Scientist: The target is guanylate kinase from sordariomyceta: MAPLPPTTNPIIISGPSGVGKGTLYKLLLERHPSVFCTSISHTTRDPRPGETRDVDYYYTDMATFEKMIEEGGFVEHAKFGGNRYGTSRKMIEEMQGKGRVVVLDIEMEGVKQIHASPLSARYIFISPPSPALETLEKRLRGRGTEKEESIQKRLAQAKNEIEYSKTEGVHDIVIVNDDLEAAYKEMEDFIFGRGQKTQEQDARDGGKAGESVLD

The starting minibinder is: MALFSRPERRALAFLRREYGAAFVADIERRGPSFLYTLVRFLGIKPDELNPADRQAVLDYRAEYN

This is the structural model for those sequences.
Amino acid sequence: MAPLPPTTNPIIISGPSGVGKGTLYKLLLERHPSVFCTSISHTTRDPRPGETRDVDYYYTDMATFEKMIEEGGFVEHAKFGGNRYGTSRKMIEEMQGKGRVVVLDIEMEGVKQIHASPLSARYIFISPPSPALETLEKRLRGRGTEKEESIQKRLAQAKNEIEYSKTEGVHDIVIVNDDLEAAYKEMEDFIFGRGQKTQEQDARDGGKAGESVLD
Amino acid sequence: MALFSRPERRALAFLRREYGAAFVADIERRGPSFLYTLVRFLGIKPDELNPADRQAVLDYRAEYN
């Protein structure tokens, strides 16, 4: 097994709430801690007690953050509670320069933002087994923690996410999480270039020449 | 209407203690869908929390895993 992926492009993992994407994300980081890393975000809020600059966040003021937005310095950003948060391109590029692969657990609106940026990334969508919405509904109801109104709201959001995931060109792979270890192996094989698509499919697409994908 | 599940309400109680009422009021106004994006950006470390807050964060993550 190769010790490094064929590219240092960041990995974007998304999927509907309750699909198990967080578990897959954690397994990737646990099993390959020298390869993958998490991001350090920028924020406009003041440091809190116990936070360490350049470890927990890059802290900046609102005017500087907004200038960075205008200059295309963030691959994604959001505003909450009067403060801004964002993932900078420079941070990702610095990790790539160290041979590390940044992994981001991102919901649909963040995926749209990253696609609109010039960032080259690899996109993985984690799906429940078919039929996807019925499977997710059963899982949500089986937990017994939610009122009907909440379940319907979460299913409506999941429907939007699954529909968006079928948009051509959005995700590089869709992984069905039925059996955790099988889903993890499929994800790992994709990331490390194992179990590749046929070379005929890649050549017919007229895609990037020169990228070698093992079996 | 703020239709938060029990795990979401426990997570909001934690966030209120840690980040203040104004911070949480913005989330409550916008609804549960924005909570997911925020939790990602907050970088919460359960191992650094007292046992009750740790459990609230872990329950939330398990619910929306």

All structures and changes in binding here are predictions, not measurements.

In the first round, binder Y19, in helix 1, rests against target R48. Is binding enhanced by Y19D?

Colleague: No, predicted binding is diminished. The variant has no reliable pose, so the reason is uncertain, but aspartate may be too short to replace the ring, despite a charge that suits arginine.

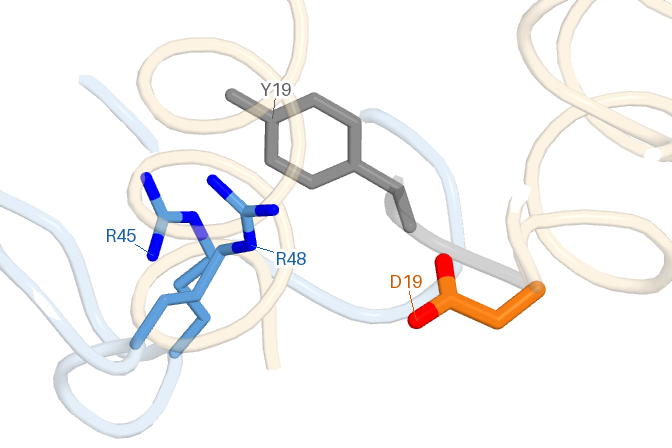
Y19D laid onto the earlier pose near target R45 and R48, with the old side chain gray, the new one orange and target residues blue. Each close-up shows one of several predicted models, with close polar atoms joined by dashes; only those that persist from model to model count as bonds in the text.

Scientist: Binder Y64 touches target S17 and hydrogen-bonds to R154, while binder N65 hydrogen-bonds along target G18 to G20, G22 and T23. What does Y64Q/N65D do to affinity?

Colleague: It raises predicted affinity, making this the current lead. The Q64 backbone bonds to target K21, and D65 bonds along G20 to T23. This glycine-rich motif typically holds phosphate, so it may welcome a carboxylate, but neither mutation can be credited alone.

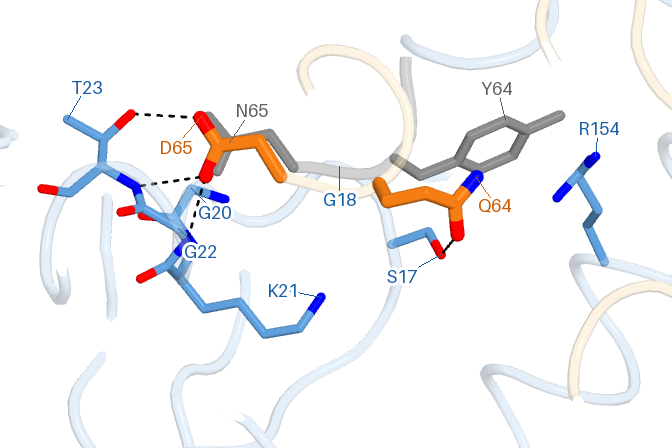
Y64Q/N65D with target S17, G18, G20 to T23 and R154.

Scientist: Binder F23, in helix 2, lies against target F80 and G81. Would you expect F23S to help the binder engage?

Colleague: Yes, it should help greatly, and it joins the current lead. S23 touches only F80. Binder Y19 and I27 now reach that ring too, and Y19 hydrogen-bonds to target R48, though binder S5 and E18 lose contacts. Removing bulk probably lets the neighbors settle around F80.

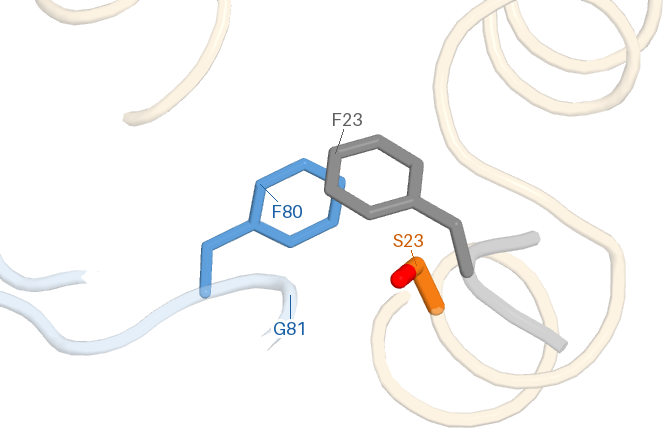
F23S with target F80 and G81.

Scientist: Binder T37, in helix 3, hydrogen-bonds to target E107. Does T37K make this a better binder?

Colleague: No, it is predicted to be far worse, and no dependable pose emerges. Lysine looks like a natural partner for glutamate, but a long side chain may not fit where threonine does.

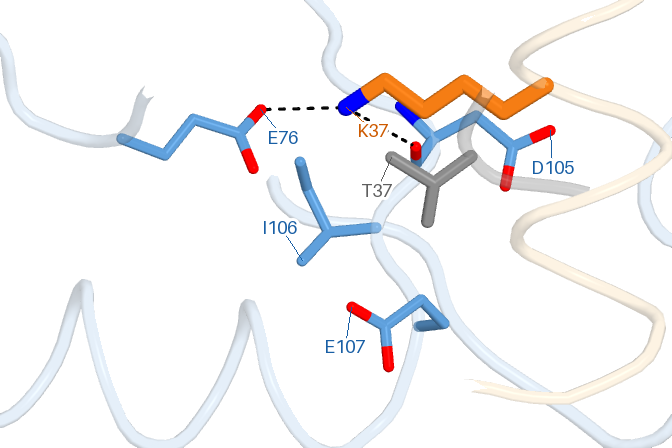
T37K with target E76, D105, I106 and E107.

Scientist: Binder D65 hydrogen-bonds along target G20 to T23. Assess whether D65H damages binding.

Colleague: It does; modelled binding suffers badly. H65 only grazes target G18, V19, G20 and T23. Binder Q64 also loses its bond to target K21, and binder S33 and Y36 lose contacts with E107. The ring is probably too bulky for this tight site.

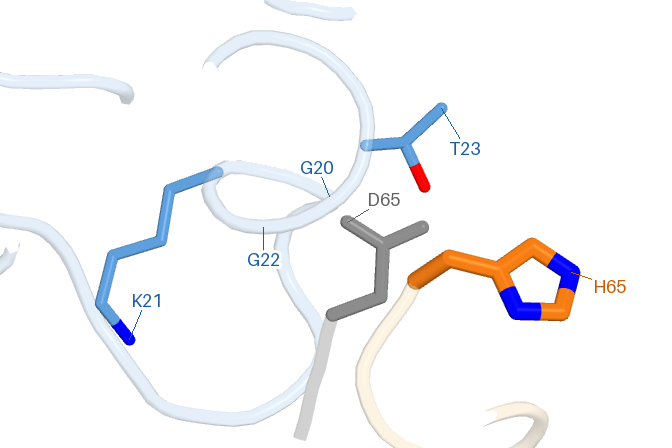
D65H with target G20, K21, G22 and T23.

Scientist: Binder E63 forms salt bridges with target R143 and R154 but lies near the like-charged E146, and binder D65 still holds G20 to T23. Might you tell me if E63F/D65N makes a weaker binder?

Colleague: Not weaker; it is predicted to be stronger, and becomes the current lead. F63 lies against both arginines and makes a backbone hydrogen bond with target G18, while N65 regains its backbone bonds to G18, V19 and G20. Aromatic packing and less repulsion from E146 may outweigh the lost salt bridges, though the two mutations' effects cannot be separated.

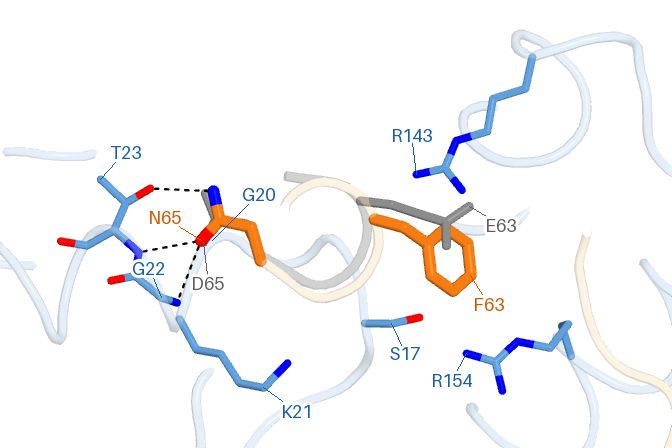
E63F/D65N with target S17, G20 to T23, R143 and R154.

Scientist: Binder L42, in helix 3, nestles against target F80 and Y85, with its backbone bonded to Y57. Is binding enhanced by L42E?

Colleague: No, it is sharply diminished in the prediction, which gives no trustworthy pose. Burying a charge between aromatic rings is probably costly where leucine supplies a nonpolar surface.

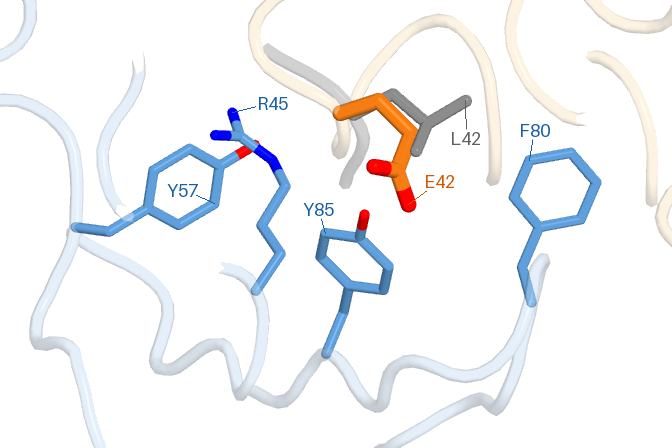
L42E laid onto the earlier pose near target R45, Y57, F80 and Y85.

Scientist: Back to binder T37 and its hydrogen bond to target E107. What does T37R do to affinity?

Colleague: It reduces predicted affinity. Yet R37 forms salt bridges with target E76 and E107 and bonds to the H77 backbone. Elsewhere, binder E18 gains a salt bridge to R48, while binder F63 leaves R143. These contacts do not readily explain the decline. As with lysine, accommodating a long, charged side chain may cost more than it returns.

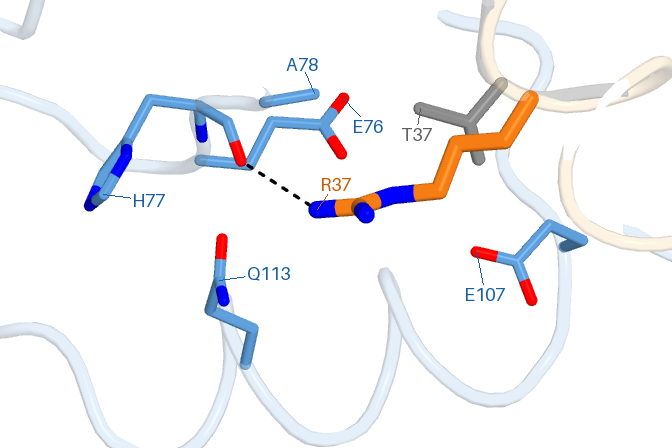
T37R with target E76, H77, A78, E107 and Q113.

Scientist: Binder L3, in the opening loop, touches target K153, and binder Y19 bonds to R48 while leaning on F80. Does L3I/Y19Q make this a better binder?

Colleague: No, a much worse one by prediction. I3 still touches K153 and Q19 still touches F80, but the bond to R48 is gone. The binder shifts, and its T37 and R40 lose hydrogen bonds to target E107 and D105. Losing the tyrosine may unsettle the interface, although this pair cannot assign blame.

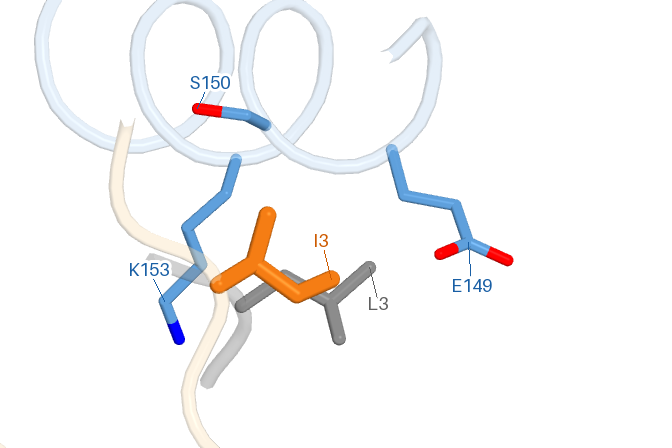
L3I with target E149, S150 and K153.

Scientist: Binder E8, in helix 1, has a salt bridge with target R154. Assess whether E8R damages binding.

Colleague: It does; computed binding suffers severely, and the binder cannot be placed with confidence. Reversing the charge likely turns attraction to R154 into repulsion.

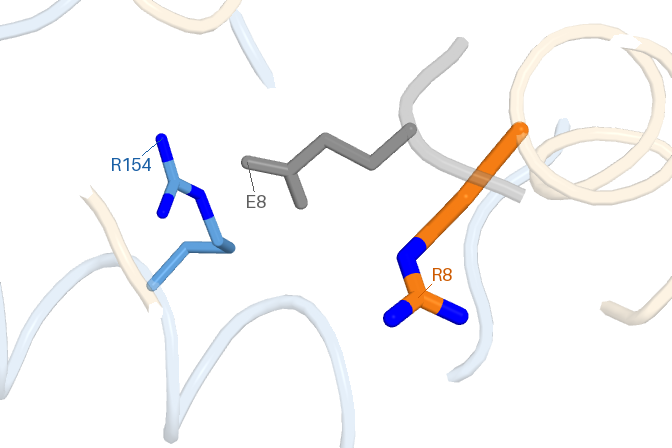
E8R laid onto the earlier pose near target R154.

Scientist: Binder Y19 spans target R48 and F80. I wonder whether Y19Q on its own makes a weaker binder.

Colleague: Yes, it is predicted to be far weaker, with no convincing pose. So Y19Q is enough to cause a large loss without L3I. Glutamine can hydrogen-bond, but probably cannot match tyrosine's reach and flat packing surface.

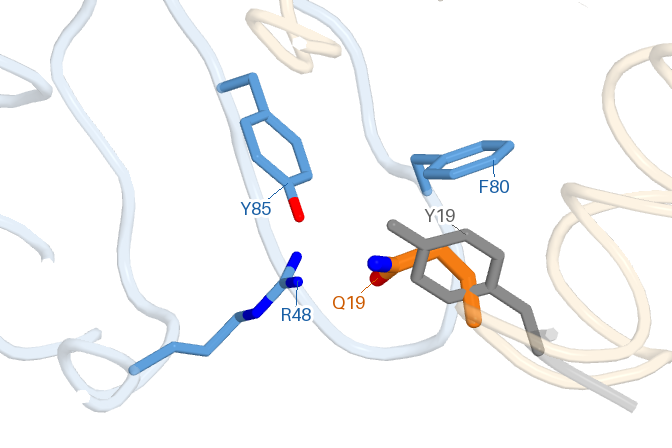
Y19Q with target R48, F80 and Y85.

Scientist: Binder N65, the terminal residue, hydrogen-bonds to target G18, V19, G20, G22 and T23. Is binding enhanced by N65F?

Colleague: No, predicted binding is greatly diminished. F65 touches target G22, T23 and K26, but of those hydrogen bonds it keeps only the one to G20. Binder R6, E8 and F63 also lose contacts with target E146, R154 and R143, respectively. Together with histidine, this suggests that rings fit poorly where a compact polar residue sits well.

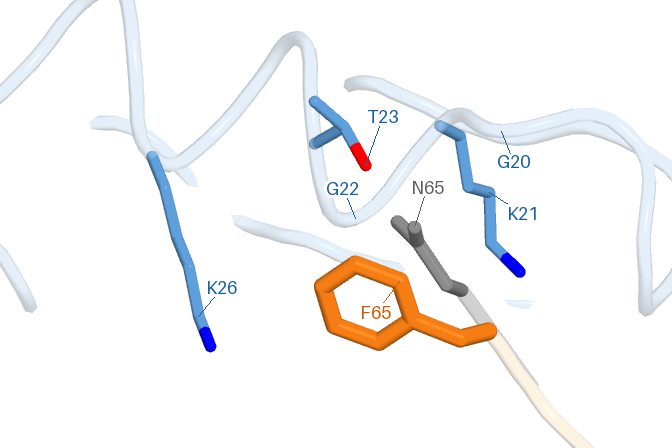
N65F with target G20 to T23 and K26.

Scientist: Binder R40, in helix 3, forms a salt bridge with target E76 and bonds to the D105 backbone. Would you expect R40Q to help engagement?

Colleague: No, I expect it to hinder engagement severely. Q40 keeps the bond to D105, but the salt bridge disappears, as does the bond from binder T37 to target E107. The positive charge appears to matter in this acidic patch.

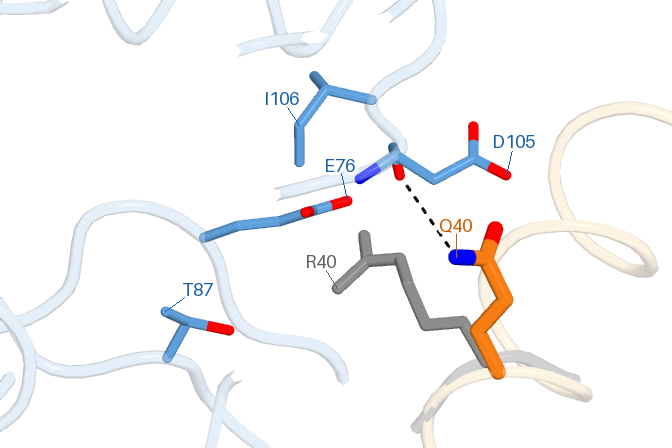
R40Q with target E76, T87, D105 and I106.

Scientist: Binder L38, also in helix 3, sits against target F80. Does L38I make this a better binder?

Colleague: Yes, the prediction says it does, and this becomes the current lead. I38 still meets F80. Binder F63 gains contact with target S17, while binder G43 loses a backbone bond to Y57. The different branching may adjust the fit, but the contacts offer no clear explanation.

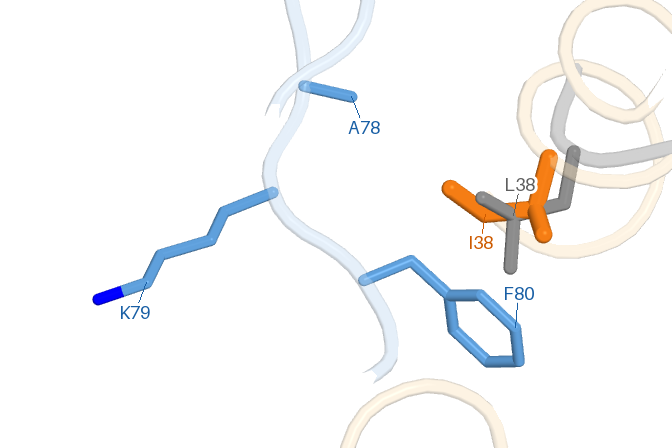
L38I with target A78, K79 and F80.

Scientist: With binder I38 now against target F80, assess whether I38P damages binding.

Colleague: It does; predicted binding suffers heavily. P38 still touches F80, but the binder moves. Its Y19, S33 and F41 lose contacts with target F80, E107 and H77, respectively, while its L3 and S5 gain contacts around E146 to S150. Proline lacks a backbone amide hydrogen and probably distorts helix 3.

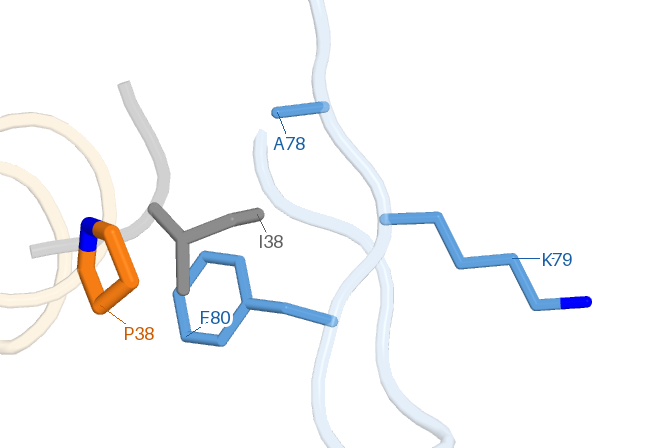
I38P with target A78, K79 and F80.

Scientist: Binder E18 has a salt bridge with target R48, and its neighbor Y19 contacts both R48 and F80. Could you tell me if E18D/Y19L makes a weaker binder?

Colleague: Yes, a weaker one as modelled. D18 keeps the salt bridge, and L19 touches F80 but loses the hydrogen bond to R48. Binder F34 gains contact with F80, while binder F41 and F63 part from target H77 and S17. The missing tyrosine is a plausible cause, consistent with the other mutations there, though E18D may contribute.

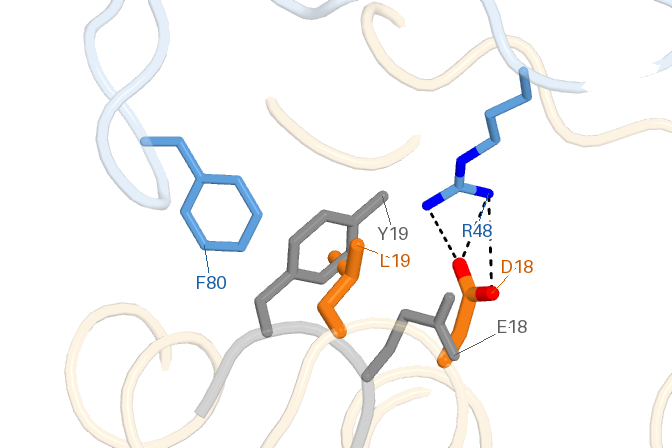
E18D/Y19L with target R48 and F80.

Scientist: Which design comes out best overall?

Colleague: The current lead, which carries F23S/L38I/E63F/Y64Q and has asparagine back at position 65. It is predicted to bind far better than the start, with a confidently modelled interface.

Its sequence is: MALFSRPERRALAFLRREYGAASVADIERRGPSFLYTIVRFLGIKPDELNPADRQAVLDYRAFQN

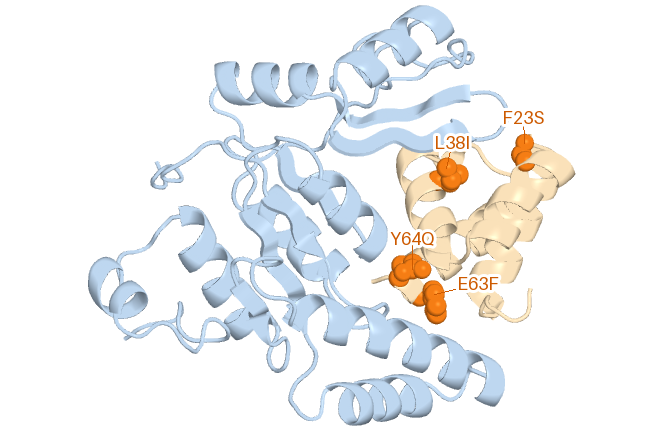
The whole final complex, with the target pale blue, the binder pale orange and side chains that differ from the start as orange spheres.

Scientist: So what does this target want from a binder?

Colleague: The predictions favor close packing around target F80, supplied by binder Y19, S23, I27, I38 and L42. Small serine does better than phenylalanine at 23, and isoleucine better than leucine at 38. Position 19 favors tyrosine, which both covers F80 and bonds to target R48. Binder F41 fills the neighboring surface around target Y85, though no round varies it.

They also favor matched charges, with binder R40 facing target E76 and glutamate rather than arginine at binder position 8. At the tail, F63 and Q64 lie beside target S17, each favored only as part of a paired mutation, and position 65 calls for a compact polar residue, asparagine or aspartate, hydrogen-bonded into the target's glycine-rich loop.

The predictions argue against rings at binder position 65, a negative charge at 42, proline at 38, and lysine or arginine at 37, where even new salt bridges do not improve the design.